A binder at this site has to cover nonpolar side chains that lie among charged ones, on a surface of helices and loops. Burying the first is generally favorable, while taking water from the second has a cost. The target is a BolA family transcriptional regulator from Pseudomonadota, possibly just one domain, and the binder is an antibody Fv. All structures and binding effects here come from computation, not measurement, and may be mistaken.

Target sequence: MNNDKLISEVKELLSKRFNTTRIEIIDDSENHVGHSGNSGGAHLNLEIVSVDFEGLSRVERHKFIYKCLDGFIPVKIHALKVLALSPSEL

Starting Fv: VH: EVKLEESGGGLVQPGGSMKLSCATSGFDFEFFWIDWVRQSPEKGLEWVAEIRNKDGNYATYYAESVKGRFTISRDDSKRRVYLQMNTLRAEDTGIYYCTGGQSKVRIFQYWGQGTLVTVSA VL: DVVMTQTPLSLPVSLGNQASISCRSSQSLLDSKGKSYLHWYLQKPGQSPKLLIYKASIRYSGVPDRFSGSGSGTDFTLKISRVEAEDLGVYFCSQGLQRPVTFGSGTKLEIK

Predicted complex (target, then binder):
């Protein structure tokens, strides 16, 4: 499964919506082919660092990220694991 | 591109009223708290008012010097914030900035260019 | 309200030299996790303020590494290791721990 275009689109969208210093996406879909069966959606691990997350709880950060990606989830992105950090937490 | 643009400033007599507007674009307005900050030669930078987003129940807060005279409001559908200023005094003279940023650490990431309010007889 | 005191009010500097600006708060700016809610802004001539450093020492996006912040609690310092012409303007400290947010009176950095 080649998700390079999807990952590029997700990174571009996140960088437009958030003032980020780092975005890393790992495609974990090969480890879940048997689990997803015939769904075909991507399994992505996202690490994102943004000043926009300063003072926000983990829940608030996830809410913002999922809202930003609502056009991709759950179809194109079947599962998304998120690590969202502020610069002060590094 | 993040943009905030203030308008509505001008010359007004003491005791008068004026309404400032802030048009915003280029960021997720519904997730941000918006503040007004003013600047004068006498007092420098001075926080004036804040309005929280929907998740913050649209709560409003005011500097003591403007409480009861100023009202901040927002229209999420238009991505605008307003500051209604009543019973204006000479000490309210200054450049008024609309600002946006992260609420819990109270930084002001985004600033407009400001609108001048002059309260003079 | 937390009073923010900046020194000096005017700082003449030669280009390429180091500049150092002090900010002192009337109350501790430490939160329960030991982080200081002290922020620095630069207002260049004819412009609105811009965020430079937050939480005492964290550079905002796009801020050159010649800017550094230090200090904790009530005493804070902003340093510019090699002043460039684009660094000229008025520097403000601000505290974000307590409402209302309060600002220092500013330090004007100017050519000697």
């Amino acid at each position: 499964m080649n998700n390079d275009k999807l990952i590029s689109e997700v990174k571009e969208l996140l960088s437009k919506r958030f003032n980020t210093t780092r975005i890393e996406i790992i495609d974990d879909s090969e480890n879940h082919v048997g689990h997803s069966g015939n769904s075909g959606g991507a399994h992505l691990n996202l690490e994102i660092v943004s000043v926009d997350f300063e003072g926000l709880s983990r829940v608030e950060r996830h809410k913002f990220i999922y809202k930003c990606l609502d056009g991709f989830i759950p179809v194109k992105i079947h599962a998304l694991k998120v690590l969202a950090l502020s610069p002060s937490e590094l | 591109e993040v943009k905030l643009e203030e308008s509505g400033g001008g010359l007004v007599q003491p005791g008068g009223s004026m309404k400032l507007s802030c048009a915003t674009s280029g960021f997720d307005f519904e997730f941000f708290w918006i503040d007004w900050v003013r600047q004068s030669p006498e007092k420098g930078l001075e926080w004036v008012a804040e309005i929280r987003n929907k998740d913050g129940n649209y709560a409003t807060y005011y500097a003591e010097s403007v409480k009861g005279r100023f009202t901040i409001s927002r229209d999420d559908s238009k991505r605008r914030v307003y500051l209604q200023m009543n019973t204006l005094r000479a000490e309210d003279t200054g450049i008024y900035y609309c600002t946006g940023g992260q609420s819990k650490v109270r930084i002001f990431q985004y600033w407009g260019q400001g609108t001048l309010v002059t309260v003079s007889a | 309200d937390v009073v923010m005191t900046q020194t000096p009010l005017s700082l003449p500097v030669s280009l390429g030299n180091q500049a150092s600006i002090s900010c002192r708060s009337s109350q501790s700016l430490l939160d329960s996790k030991g982080k200081s809610y002290l922020h620095w802004y630069l207002q260049k001539p004819g412009q609105s303020p811009k965020l430079l450093i937050y939480k005492a020492s964290i550079r905002y996006s796009g801020v050159p590494d010649r800017f550094s912040g230090s200090g904790s609690g009530t005493d804070f310092t902003l340093k510019i290791s090699r002043v460039e012409a684009e660094d000229l303007g008025v520097y403000f400290c601000s505290q974000g721990l307590q409402r209302p947010v309060t600002f220092g009176s500013g330090t004007k950095l100017e050519i000697k």

Numbering runs sequentially along each chain, not by an antibody scheme. Each candidate is built on and compared with the baseline, the best design so far.

## Candidate 1

The starting Fv has no reliable placement on the target, so its contacts are unknown. What do heavy-chain F31T (CDR-H1), heavy-chain V105Y (CDR-H3) and light-chain Y60L (CDR-L2) do?

Prediction: Computed binding goes down. The placement remains uncertain, so no contact explains why.

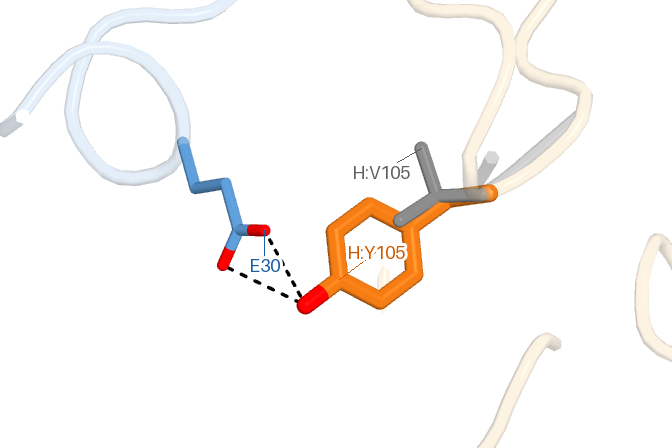
Heavy-chain V105Y near target E30, with the old binder laid onto the new pose, the old side chain gray, the new one orange and target residues blue. Each close-up shows one of several predicted models, with close polar atoms joined by dashes; only those that persist from model to model count as bonds in the text.

## Candidate 2

Heavy-chain V105N makes a nonpolar position polar, and light-chain K55Q removes a CDR-L2 charge. With no known partners for either, how does the pair fare?

Prediction: It comes out behind in the prediction, again without a trustworthy pose.

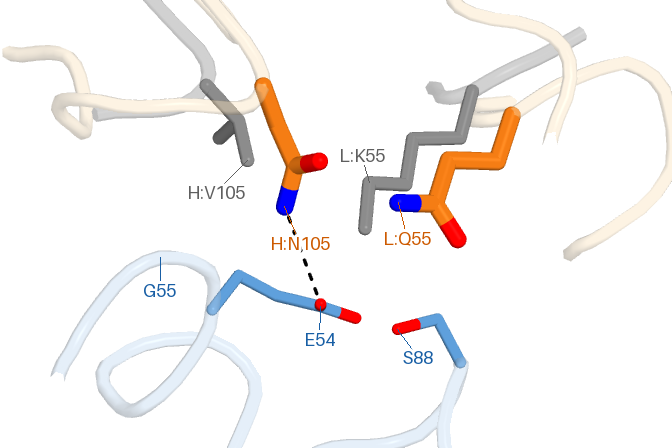
Light-chain K55Q and heavy-chain V105N with target E54, G55 and S88.

## Candidate 3

What if heavy-chain I107E puts an acid in CDR-H3 while light-chain Y54T removes a framework ring, both at positions with unknown contacts?

Prediction: Predicted affinity falls. The docking is too uncertain to supply a reason.

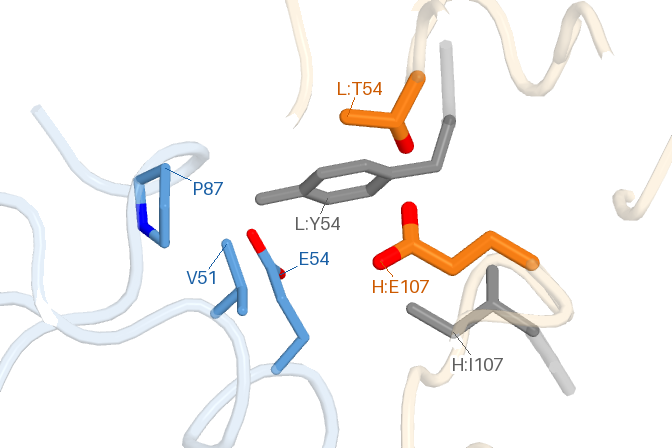
Light-chain Y54T and heavy-chain I107E with target V51, E54 and P87.

## Candidate 4

Heavy-chain Q102K (CDR-H3) and light-chain Y54K replace residues without established partners. What does the added positive charge do?

Prediction: The predicted effect is negative, and no dependable interface appears.

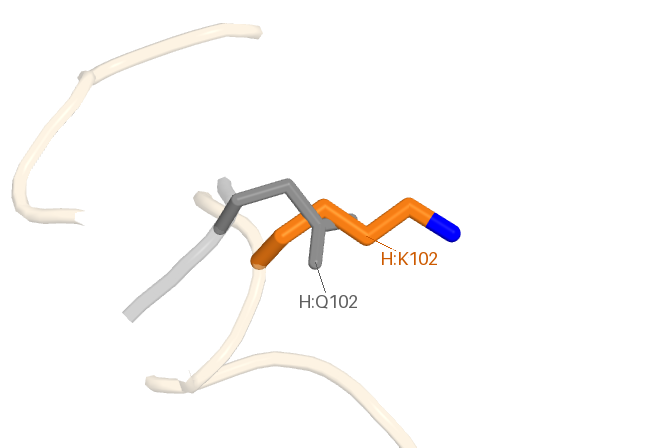
Heavy-chain Q102K, with the old binder laid onto the new pose and no target residue close enough to draw.

## Candidate 5

Heavy-chain D55E lengthens a CDR-H2 acid, and light-chain Y60W enlarges a ring, neither with known contacts. Does size matter here?

Prediction: The pair is predicted to destabilize the complex, whose geometry stays unresolved.

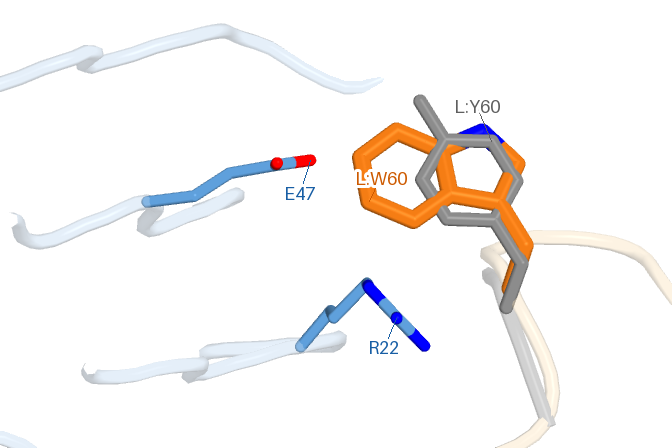
Light-chain Y60W near target R22 and E47, with the old binder laid onto the new pose.

## Candidate 6

How does a more hydrophobic CDR-H3 fare, with heavy-chain Q102Y and K104L replacing polar residues whose partners are unknown?

Prediction: Computed binding goes down, with no credible pose to interpret. The starting Fv is still the baseline.

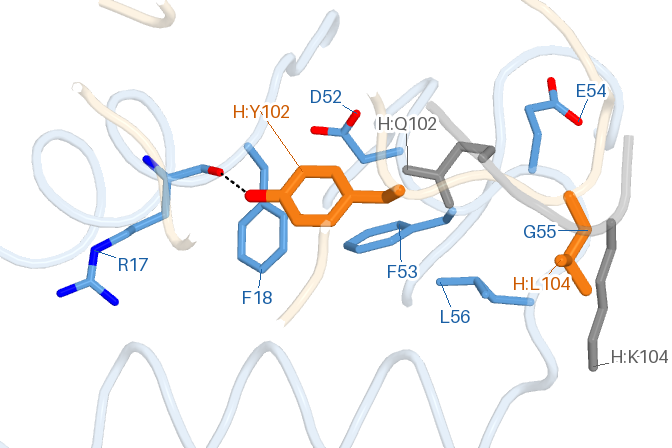
Heavy-chain Q102Y and K104L with target F18, D52, E54 and L56.

## Candidate 7

Heavy-chain D28W trades a CDR-H1 acid for a large ring, and light-chain S61K adds a CDR-L2 charge. Neither old residue has assignable contacts. What follows?

Prediction: Predicted affinity rises sharply, and this becomes the baseline. A defined pose emerges, with heavy-chain W28 against target R17, F18, F64, K67 and C68. Light-chain K61 hydrogen-bonds to the target's T20 backbone and touches its T21. Tryptophan plausibly suits this patch of rings and long side chains better than aspartate, though the substitutions share the credit.

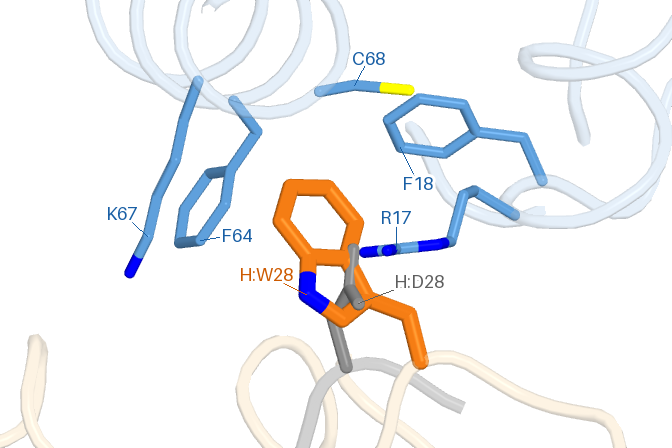
Heavy-chain D28W with target R17, F18, F64, K67 and C68.

## Candidate 8

Heavy-chain F31 lies against target F18, D52, L56 and F64, and light-chain I58 (CDR-L2) against target S88. What comes of trimming them with F31L and I58V?

Prediction: Computed binding hardly moves, and the baseline stays. Heavy-chain L31 loses only target L56, while light-chain V58 adds target P87. Heavy-chain Q102 reaches target D52, but heavy-chain R79 nears the like-charged target R17. Gains and losses may cancel.

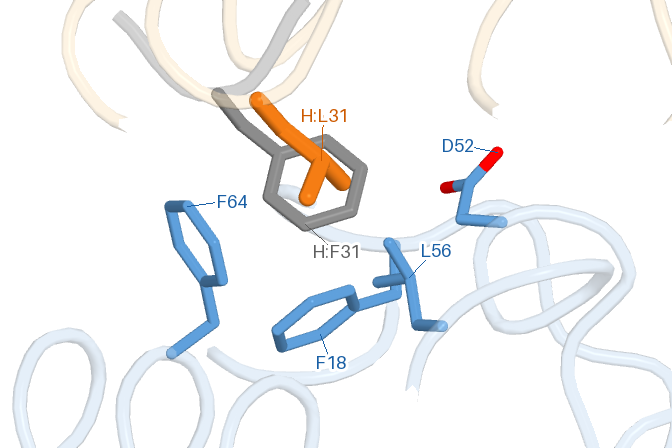
Heavy-chain F31L with target F18, D52, L56 and F64.

## Candidate 9

Heavy-chain F27 (CDR-H1) has no lasting contact, and heavy-chain Q102 touches target L56. What do F27Y and Q102I change?

Prediction: The candidate comes out ahead in the prediction and is carried forward. Heavy-chain Y27 rests on target R17, and heavy-chain I102 on target D52 and F64. Heavy-chain W28 and K104 gain hydrogen bonds to the target backbone at R17 and E54, respectively. Heavy-chain F31 leaves target F18, D52 and L56 and gains target K67. The benefit may lie in this broader resettling.

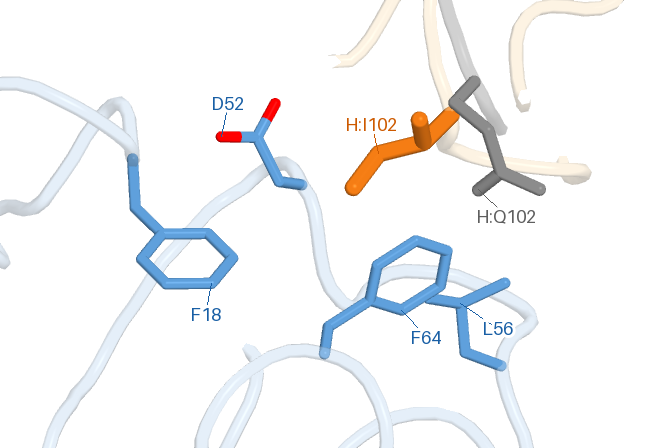
Heavy-chain Q102I with target F18, D52, L56 and F64.

## Candidate 10

Heavy-chain Q109 (CDR-H3) touches target V51 and hydrogen-bonds to target D52, while light-chain Y37 (CDR-L1) has no steady partner. How do Q109Y and Y37E fare?

Prediction: Predicted affinity is essentially unchanged, so neither is kept. Heavy-chain Y109 retains target V51 without the hydrogen bond, and light-chain E37 finds no partner. Heavy-chain Y110 gains a bond to target N19 as light-chain K55 loses one to target S88, perhaps an even trade.

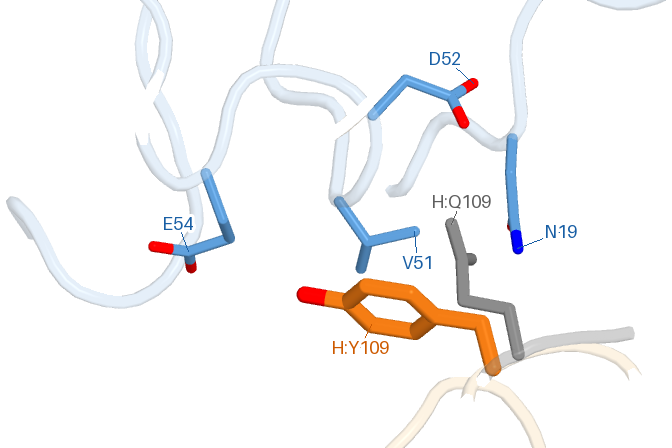
Heavy-chain Q109Y with target N19, V51, D52 and E54.

## Candidate 11

Heavy-chain S103 (CDR-H3) touches target D52 and hydrogen-bonds to the target's E54 backbone. What happens when S103T accompanies heavy-chain Q109Y, at the position contacting target V51 and D52?

Prediction: The predicted effect is negative. Heavy-chain T103 keeps its bond but leaves target D52. Heavy-chain Y109 bonds to the target's V51 backbone instead of D52, and heavy-chain Y110 to target N19. Heavy-chain K104 loses its backbone bond to target E54, suggesting that the pair disturbs the loop's fit.

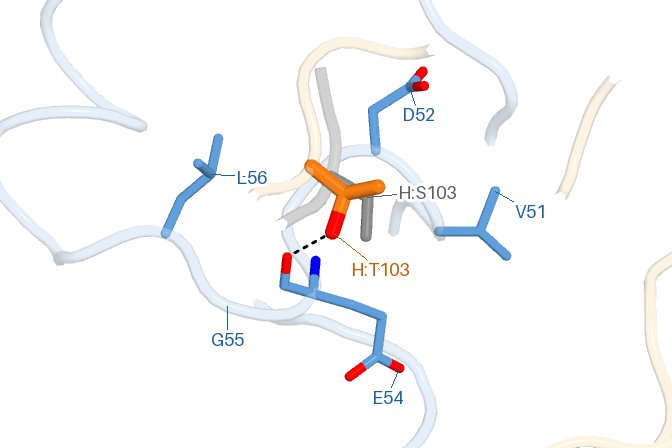
Heavy-chain S103T with target V51, D52, E54, G55 and L56.

## Candidate 12

Heavy-chain K104 pairs backbones with target E54, touches target G55 and L56, and forms a salt bridge with target E60. Light-chain K61 bonds to the target's T20 backbone. What do K104P and K61S do?

Prediction: Computed binding goes down. Heavy-chain P104 keeps only the packing, light-chain S61 bonds to target N19 instead, and heavy-chain I107 meets target E54. Proline has neither a charge nor a backbone NH, a likely cost, although the serine may contribute.

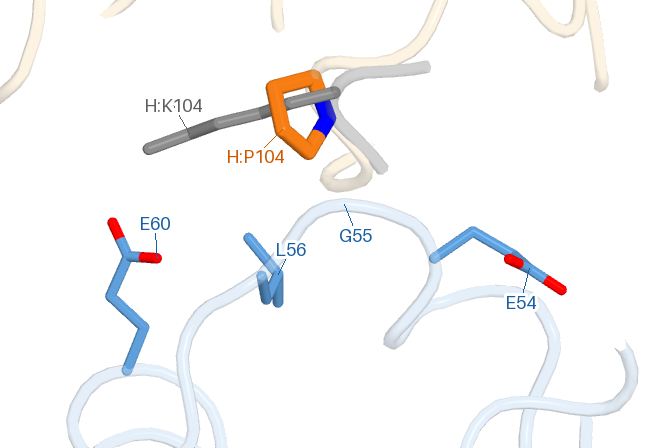
Heavy-chain K104P with target E54, G55, L56 and E60.

## Candidate 13

Heavy-chain Y27 rests on target R17, and heavy-chain I102 on target D52 and F64. How do Y27H and I102L compare?

Prediction: They come out behind in the prediction. Yet heavy-chain H27 adds a hydrogen bond to target R17, and heavy-chain L102 adds target F18. The contacts do not explain the decline.

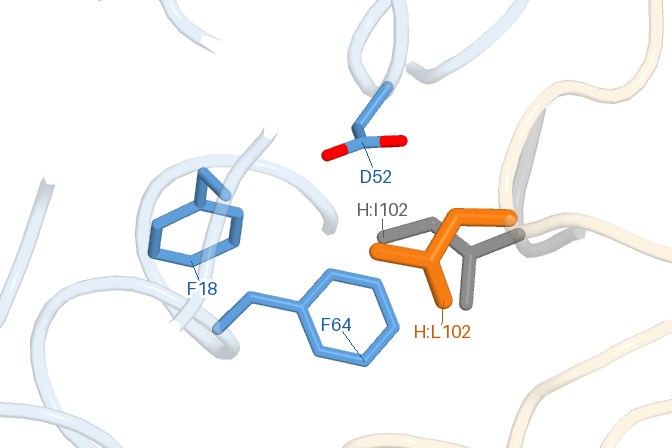
Heavy-chain I102L with target F18, D52 and F64.

## Candidate 14

On the heavy chain, G56 (CDR-H2) has no lasting contact, I107 grazes target V51, and Q109 contacts target V51 and D52. What is the effect of G56N, I107L and Q109Y together?

Prediction: The trio is predicted to stabilize the complex and becomes the baseline. Heavy-chain Y109 packs against both target residues and hydrogen-bonds to D52, while heavy-chain N56 and L107 add no contacts. Heavy-chain Y110 bonds to target N19, light-chain K61 packs against target T20, and light-chain Y60 leaves target V51. Q109Y brought no predicted gain in earlier combinations, so its companions may help position the ring.

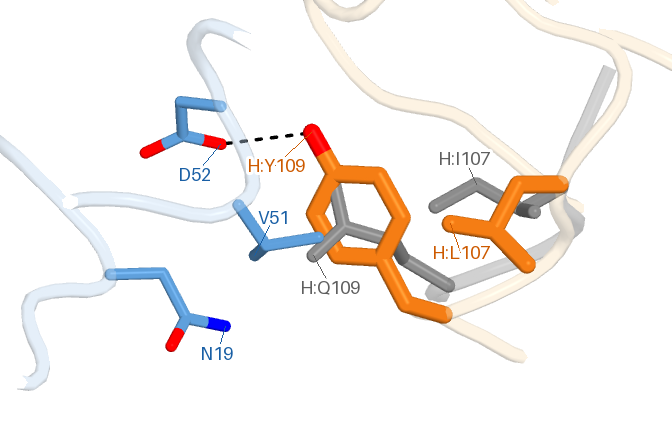
Heavy-chain Q109Y and I107L with target N19, V51 and D52.

## Candidate 15

Heavy-chain S103 still contacts target D52 and E54, and light-chain Q98 (CDR-L3) has no steady partner. What do S103T and Q98E do here?

Prediction: Computed binding stays about level, leaving the baseline in place. Heavy-chain T103 again loses target D52 but keeps its bond to the target's E54 backbone, and light-chain E98 stays unengaged. Heavy-chain K104 retains its backbone bond this time, which may explain the tolerance.

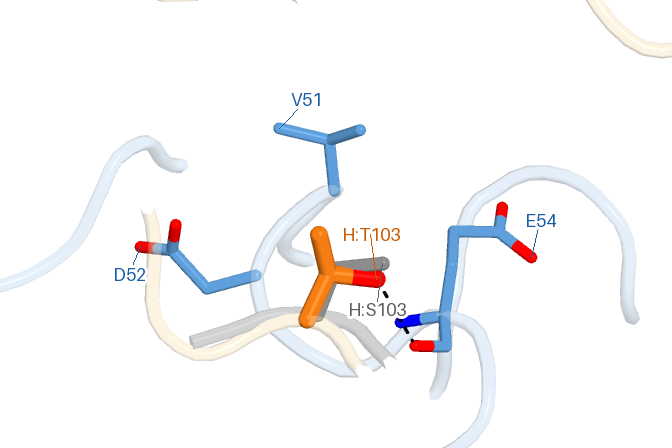
Heavy-chain S103T with target V51, D52 and E54.

## Candidate 16

Heavy-chain K104 engages target E54, L56 and E60, and heavy-chain Y110 (CDR-H3) hydrogen-bonds to target N19. What follows from K104G and Y110L?

Prediction: Predicted affinity falls steeply. Neither new residue holds a contact, and light-chain K35 loses its bond to the target's S88 backbone, though light-chain Y60 regains target V51. Removing polar anchors and loosening the loop with glycine probably both hurt.

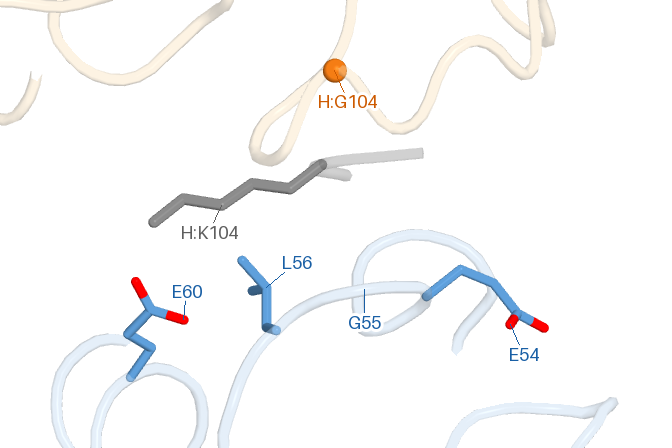
Heavy-chain K104G with target E54, G55, L56 and E60.

## Candidate 17

Heavy-chain I102 now touches target F18, D52 and F64, heavy-chain Y109 touches target V51 and D52, and light-chain I58 touches target P87 and S88. How do I102R, Y109Q and I58F fare?

Prediction: The predicted effect is strongly negative. Heavy-chain R102 adds a salt bridge with target D52, heavy-chain Q109 keeps only its hydrogen bond, and light-chain F58 keeps the same partners. Heavy-chain Y27 reaches target K67 and C68, but hydrogen bonds to target N19, T20 and E54 disappear. Placing a charge beside the target's phenylalanines may cost more than the bridge returns, though no substitution is isolated.

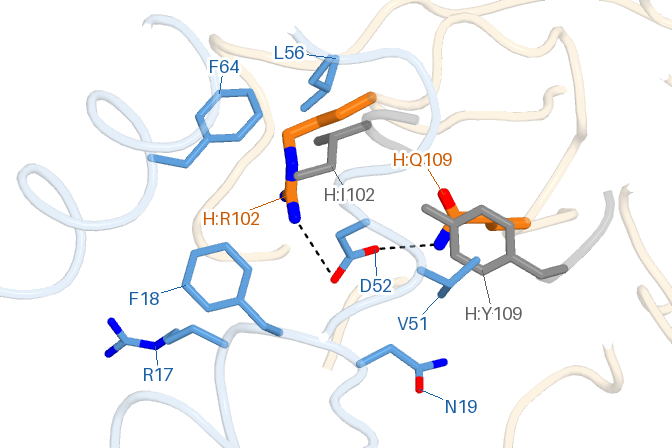
Heavy-chain I102R and Y109Q with target F18, V51, D52 and F64.

## Candidate 18

Heavy-chain Y109 packs against target V51 and D52, hydrogen-bonding to the latter. Light-chain K55 forms a salt bridge with target E54 and a hydrogen bond with target S88. What do Y109F and K55H do?

Prediction: Computed binding goes down sharply. Heavy-chain F109 lies against target V51 and E54 without a hydrogen bond, and light-chain H55 only brushes target S88. Heavy-chain Y110 picks up target D52, but light-chain K35 loses its bond to target S88. The missing hydroxyl and charge are both plausible causes.

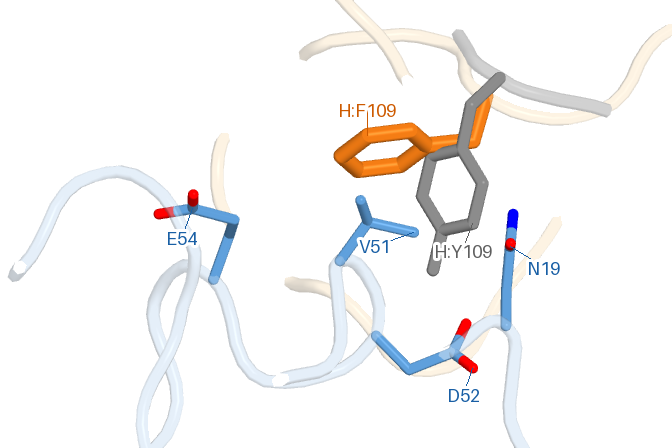
Heavy-chain Y109F with target N19, V51, D52 and E54.

## What this target wants

The best design is candidate 14, with a confidently modelled interface and predicted binding far above the start. It carries heavy-chain F27Y, D28W, G56N, Q102I, I107L and Q109Y, plus light-chain S61K.

Final Fv: VH: EVKLEESGGGLVQPGGSMKLSCATSGYWFEFFWIDWVRQSPEKGLEWVAEIRNKDNNYATYYAESVKGRFTISRDDSKRRVYLQMNTLRAEDTGIYYCTGGISKVRLFYYWGQGTLVTVSA VL: DVVMTQTPLSLPVSLGNQASISCRSSQSLLDSKGKSYLHWYLQKPGQSPKLLIYKASIRYKGVPDRFSGSGSGTDFTLKISRVEAEDLGVYFCSQGLQRPVTFGSGTKLEIK

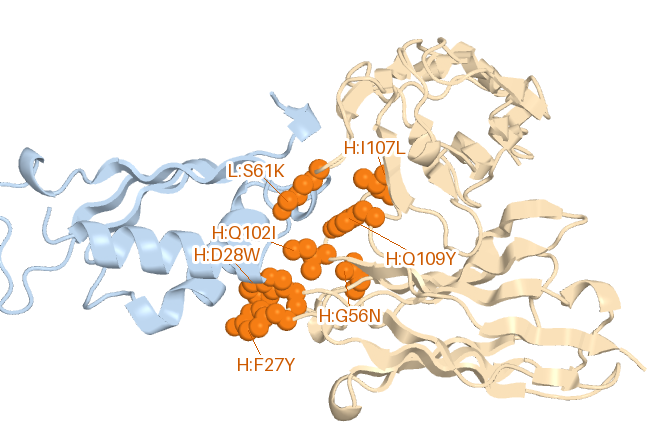
The final complex, with the target pale blue, the binder pale orange and side chains that differ from the start as orange spheres.

The predictions favor hydrophobic cover around target F18 and F64, supplied by heavy-chain W28, F31 and I102, with heavy-chain Y27 against target R17. Leucine appears tolerable at heavy-chain position 31.

Around the target's acids, they favor polar partners: heavy-chain Y109 for target D52, a small hydroxyl residue at heavy-chain 103 for the target's E54 backbone, heavy-chain K104 for that backbone and target E60, and light-chain Y54 and K55 for the target's E54 side chain. Heavy-chain Y110 and light-chain K35, Y60 and K61 extend the hydrogen bonding to target N19, T20 and S88.

Although all were tested only in combinations, the predictions argue against proline or glycine at heavy-chain 104, arginine at heavy-chain 102, and removing the heavy-chain Y109 or Y110 hydroxyl or the light-chain K55 charge.